The target was an AfaD family invasin from Gammaproteobacteria, possibly a single domain of it: VRDGAKLATGRIICREAHTGFHVWMNERQVDGRAERHVVQSKDGRHEMRVRIGGDGWSPLKGEGGKGVSRPGQEEQVFFDVMVDGNQHIAPGEYRFSVGGACVAPRE

The starting design was a 68-residue minibinder: NGVRAVDSSSEYLSDRTVRVTFRFRDDDGEEITMQFDLHFEDPNSAIEIEAPVGGVKMTRRVRPRRRR

A model of the two together, with the target as the first chain:
């Protein structure tokens, strides 16, 4: 499997006023990067490196930052979960915890 | 490349968390399962997820459980 291969494409739909979008993964971060993670198979025998985001998304900066953000007031935007680096993906069960939020305007 | 879709499903783990499961099988008959636990910050948003692996797309649309 090649770097950038899409494991999933997500779409966030925001129906209330917003100024941007935030998506993240709750898996272990790698290389200190907010958007890059490692996911272990359920049996712990295999790992998969992934990243979340895609065109138009920017990694959050700062210590403890997670995920990526995108400014805008669109009702919906797309994001990707992709393979991070060329790798073999072994058979098994992999779980990806993904969160999404619409960034509310400040008062 | 040598991966075929088997099935997909979804289930609520809570009012604001949905687990979407995509199952695939390789040419050797070995199974690959991807589970996405999708967390919604508020009840008026929705997330749609699609797994385009192996040239066969599986799509699941999910949203938080609506207000009662």
């Amino acid at each position: 499997v090649r770097d950038g291969a899409k494991l999933a494409t997500g779409r966030i739909i925001c129906r209330e006023a917003h100024t941007g979008f935030h998506v993240w993964m709750n898996e272990r971060q790698v290389d200190g990067r907010a958007e890059r993670h490692v996911v272990q198979s359920k049996d712990g025998r295999h790992e998969m490196r992934v990243r979340i985001g895609g065109d138009g998304w920017s990694p959050l900066k700062g210590e403890g930052g997670k995920g990526v953000s995108r400014p805008g007031q669109e009702e919906q935007v797309f994001f990707d979960v992709m393979v991070d680096g060329n790798q073999h993906i072994a058979p098994g069960e992999y779980r990806f915890s993904v969160g999404g939020a619409c960034v509310a305007p400040r008062e | 490349n040598g991966v075929r879709a088997v099935d997909s499903s979804s289930e609520y783990l809570s009012d604001r968390t949905v687990r979407v499961t995509f199952r695939f099988r390789d040419d050797d008959g070995e199974e690959i399962t991807m589970q996405f636990d999708l967390h919604f910050e508020d009840p008026n948003s929705a997330i749609e997820i699609e797994a385009p692996v192996g040239g066969v797309k599986m799509t699941r649309r999910v949203r938080p459980r609506r207000r009662r």

The site was mostly exposed β-strand. The binder's third strand paired with target G92 to G100, and its fourth with target T9 to I13. Binder M34, F36, L38 and I49 met a hydrophobic patch that included target A8, F96 and V98, with target R11 and R95 offering positive charge nearby. All structures and outcomes here were computed, with no affinity measurements behind them. Each candidate changed binder residues in the parent, the best design up to that point.

## Candidate 1

T33→I with H39→F was predicted to be tolerated, without displacing the parent. I33 kept the backbone hydrogen bonds to target G92 and Y94. F39 gave up histidine's hydrogen bond to target S97 but lay against target W24 and G99, which may have compensated.

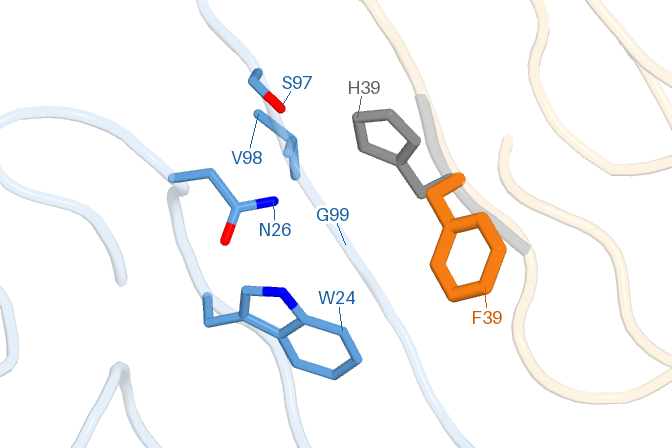
H39→F beside target W24, N26 and S97, with the old side chain gray, the new one orange and target residues blue. Throughout, dashed lines are the polar contacts of just the one model drawn; the discussion ignores those that don't recur across predictions.

## Candidate 2

T33→M and E48→D were also predicted to be tolerated, and the parent stayed. Methionine rested against target E93 as threonine had, and the shorter aspartate still formed the salt bridge to target R11.

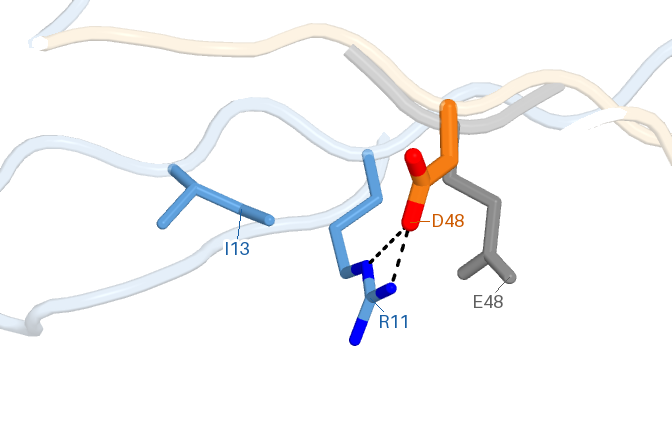
E48→D with target R11 and I13.

## Candidate 3

E31→F with L38→K was predicted to be severely damaging. E31 had paired with the backbone of target G92 and L38 had lain against target V98, but the new complex could not be modelled reliably. A charge in the hydrophobic patch was a plausible cause, though neither change was tested alone.

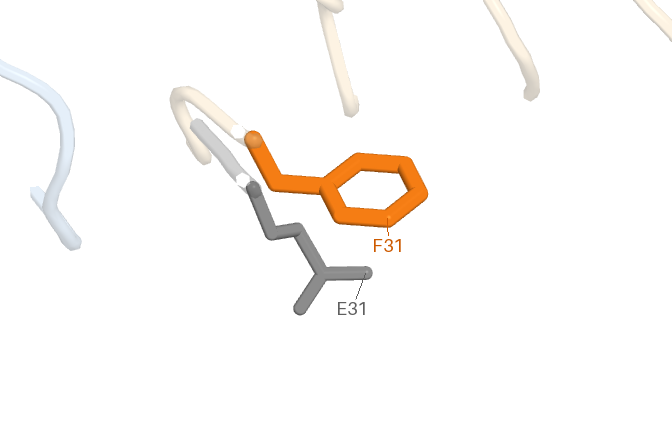
E31→F, with no target residue close enough to draw.

## Candidate 4

Q35→M with E48→N was predicted to be tolerated, leaving the parent in place. The side-chain hydrogen bond to target R95 and the salt bridge to target R11 both disappeared. The backbone pairing survived, suggesting that it mattered more than either.

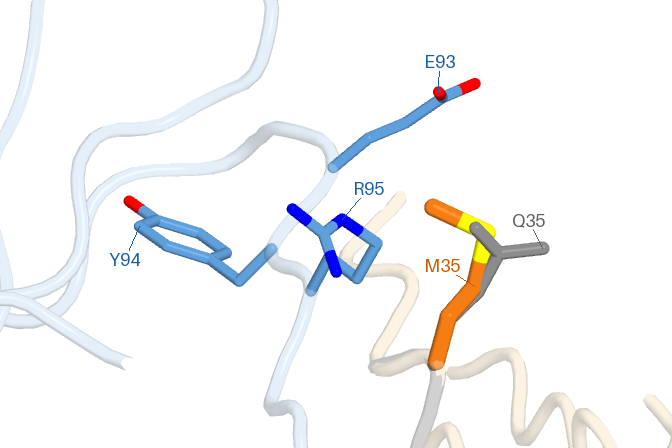
Q35→M with target E93, Y94 and R95.

## Candidate 5

R19→Q with E31→N was predicted to be advantageous, and this became the parent. R19 had held a positive charge against target R95, whereas glutamine only grazed it, and binder D37 now formed a salt bridge there. Relieving that repulsion may have helped. N31 kept the backbone bond to target G92, and binder H39 gained a hydrogen bond to target N26.

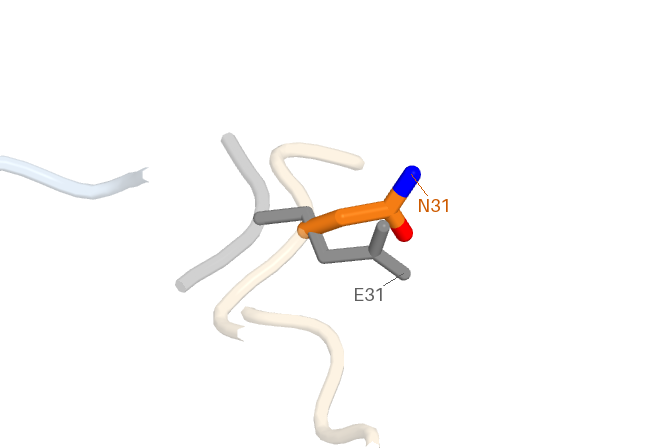
E31→N, with no target residue within drawing range.

## Candidate 6

The pair N44→W and E48→Q was predicted to be damaging and was dropped. Tryptophan still touched target E16 but lost asparagine's hydrogen bond to it, while Q48 traded the salt bridge with target R11 for a hydrogen bond. Since a neutral residue at 48 had been tolerated before, the bulky tryptophan was the likelier cause.

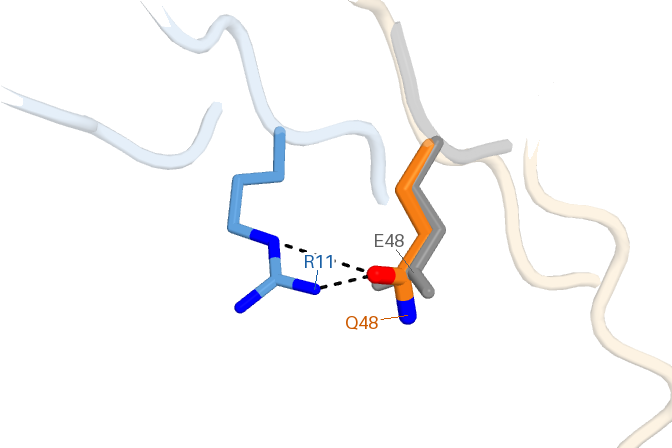
E48→Q with target R11.

## Candidate 7

Q35→F with L38→N was predicted to be severely damaging. F35 kept its backbone bonds and lay across target E93 and R95, but N38 scarcely reached target V98, and binder H39 lost its hydrogen bonds to target N26 and S97. Both candidates with a polar residue at 38 had now fared very poorly, hinting that this spot needed a hydrophobic one.

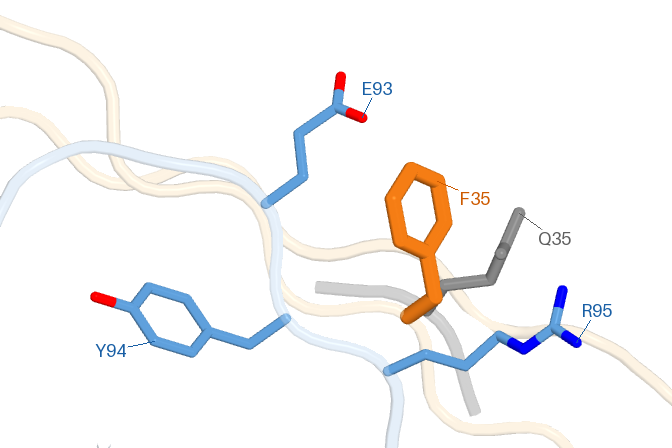
Q35→F with target E93, Y94 and R95.

## Candidate 8

On the current parent, T33→I with H39→F was predicted to be damaging and was set aside. Position 33 kept its contacts. Histidine had been hydrogen bonding to both target N26 and S97, which phenylalanine cannot do, and this time the ring found no compensating contact with target W24.

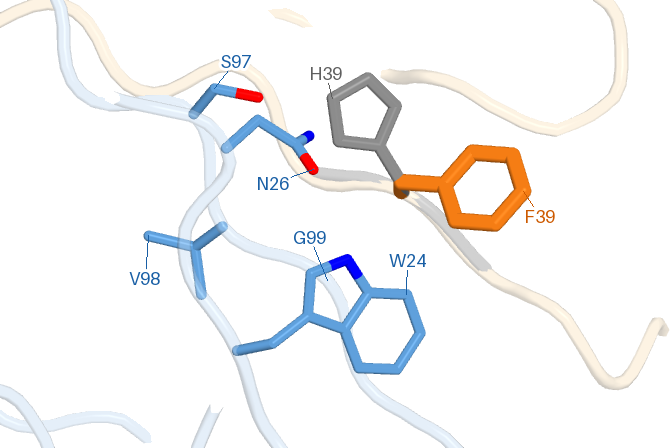
H39→F with target W24, N26, S97, V98 and G99.

## Candidate 9

E30→S with E41→Q was predicted to be advantageous and gave the next parent. S30 still touched target P91, and Q41 still lay against target W24 and A101. Shedding negative charge beside nonpolar residues may have helped, but the contacts themselves did not explain the gain.

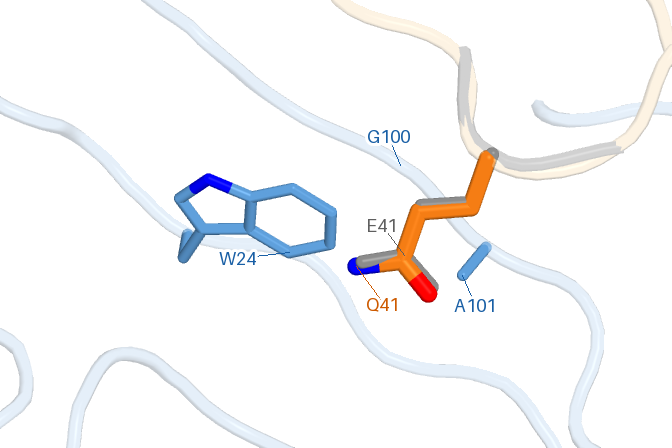
E41→Q with target W24, G100 and A101.

## Candidate 10

Reverting Q19→R and N31→E was predicted to be damaging, so the parent stood. E31 kept the backbone bond to target G92, but arginine again put like charge near target R95. Binder D37 lost its salt bridge there, and binder I32 lost contact with target P91.

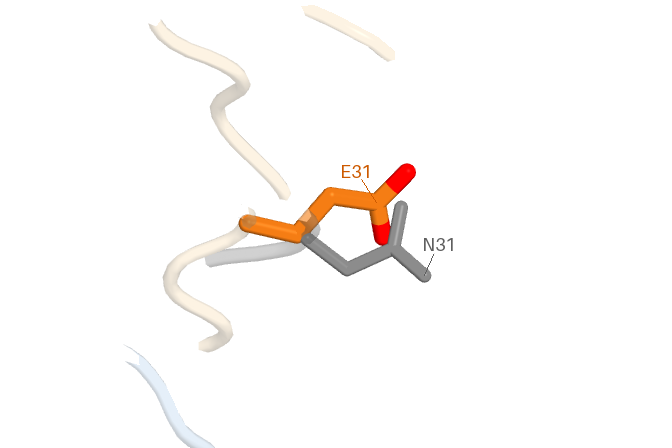
N31→E, with no target residue near enough to show.

## Candidate 11

D42→S with P52→E was predicted to be advantageous, and both were carried forward. Serine kept aspartate's hydrogen bond to the backbone of target C102. Proline, which lacks a backbone NH, had only brushed target K6 to A8, whereas E52 made a backbone hydrogen bond to target L7. Binder Q41 and N44 also gained backbone bonds, to target G100 and R15, so longer pairing was a plausible explanation.

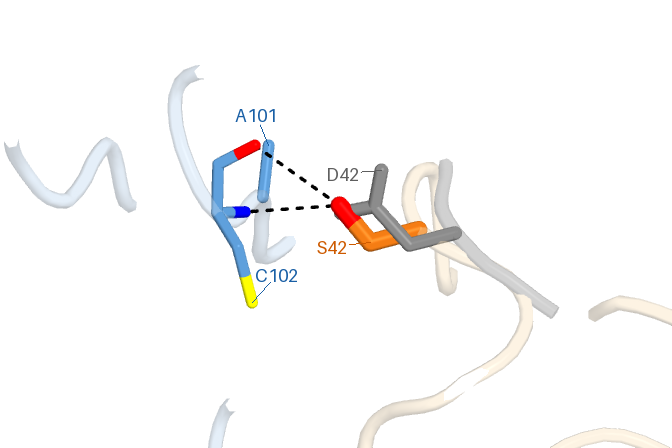
D42→S with target A101 and C102.

## Candidate 12

Q19→I with A51→E was predicted to be severely damaging. Old and new residues alike made only marginal contact, 19 with target R95 and 51 with target L7 and A8. Elsewhere, binder I32, H39 and I47 lost packing against target P91, S97 and I12. A charge beside the hydrophobic patch may have unsettled the fit, but the contacts left the cause unclear.

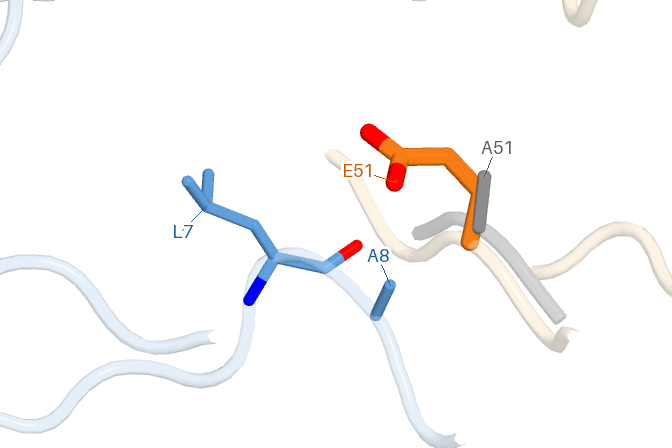
A51→E with target L7 and A8.

## Candidate 13

Q19→R with T33→I was predicted to be tolerated, and the parent was retained. I33 matched threonine's contacts. Arginine again cost binder D37 its salt bridge to target R95, but binder Q35 gained a hydrogen bond to that residue, perhaps offsetting the loss.

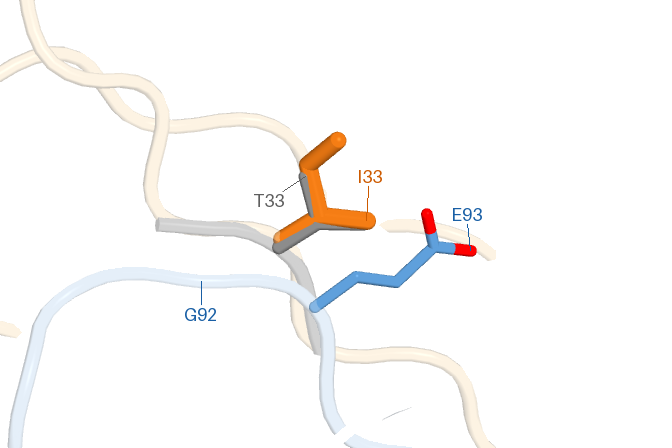
T33→I with target G92 and E93.

## Candidate 14

T33→I with H39→F was predicted to be damaging on this parent and was not kept. F39 preserved the backbone pairing and still touched target S97, but lost the hydrogen bond to it. With I33 tolerated in other pairings, suspicion fell on the loss of histidine.

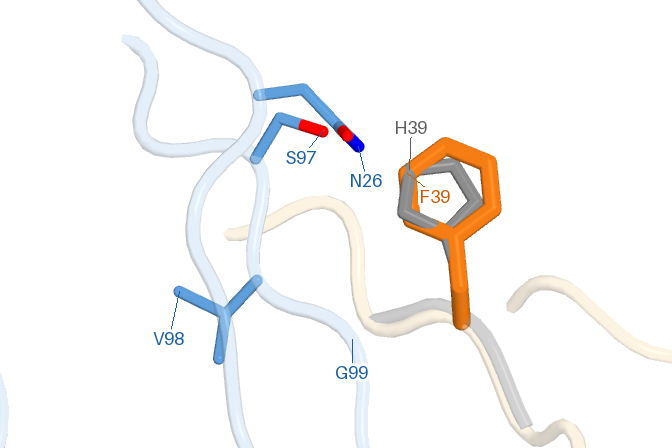
H39→F with target N26, S97, V98 and G99.

## Candidate 15

Together, T33→I and F40→L were predicted to be tolerated, with no change of parent. I33 again kept its contacts, and leucine, like phenylalanine, only skimmed target G100, so little of the interface seemed to depend on that ring.

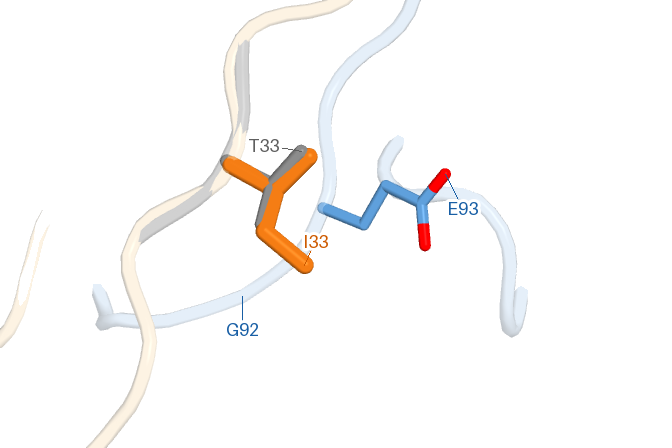
T33→I beside target G92 and E93.

## Candidate 16

Q19→R with F40→L was predicted to be tolerated but was not adopted. L40 stayed peripheral. With arginine back near target R95, that residue again exchanged its salt bridge to binder D37 for a hydrogen bond to binder Q35.

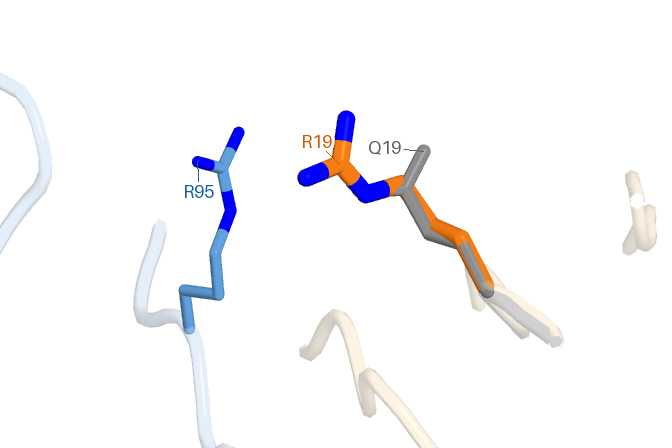
Q19→R with target R95.

## Candidate 17

Q19→R with N31→E was predicted to be tolerated this time, and the parent remained. E31 kept its backbone bond to target G92. Target R95 lost the salt bridge to binder D37 but, unlike in candidate 10, gained the hydrogen bond from binder Q35. Any cost of this reversal appeared to depend on the surrounding design.

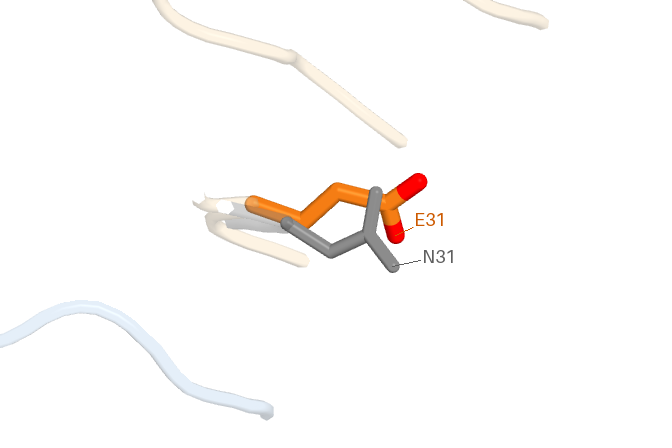
N31→E, with no target residue close enough to draw.

## The resulting design

The best design overall was candidate 11: NGVRAVDSSSEYLSDRTVQVTFRFRDDDGSNITMQFDLHFQSPNSAIEIEAEVGGVKMTRRVRPRRRR

It carried R19→Q, E30→S, E31→N, E41→Q, D42→S and P52→E. It was predicted to be a large improvement on the start, and its interface was modelled with confidence.

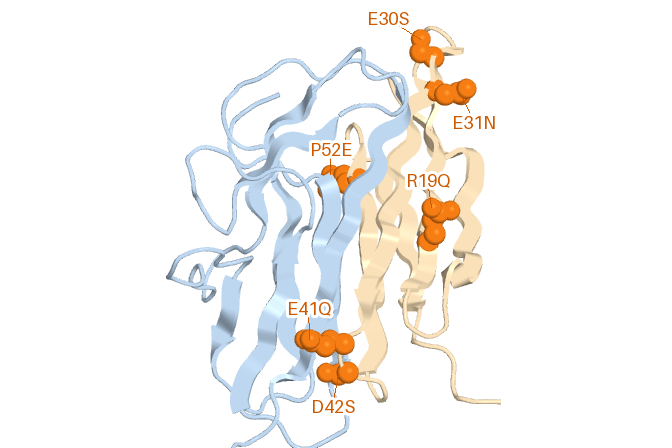
The whole final complex, with the target pale blue, the binder pale orange and side chains that differ from the start as orange spheres.

## What the target wants

The predictions favored a binder that paired with both target strands over a long stretch. Binder 31, 33, 35, 37, 39 and 41 bonded to the backbone from target G92 to G100, and binder 44, 46, 48, 50 and 52 to that from target R15 to L7, with a non-proline residue preferred at 52. Hydrophobic M34, F36, L38, I47 and I49 covered target A8, I12, F96 and V98, although only L38 among them was varied.

Among polar side chains, the models favored histidine at 39 for target S97, and neutral S30, Q41 and S42 at the margins. Glutamine at 19 left D37 free to pair with target R95, though arginine there was often tolerated. Position 33 accepted threonine, isoleucine or methionine, 40 accepted leucine, and 48 did not need a charge.

The predictions argued most strongly against polar or charged residues at 38 and glutamate at 51, and less strongly against tryptophan at 44 and phenylalanine at 39. Every change came with a partner, so each of these single-position preferences remains an inference.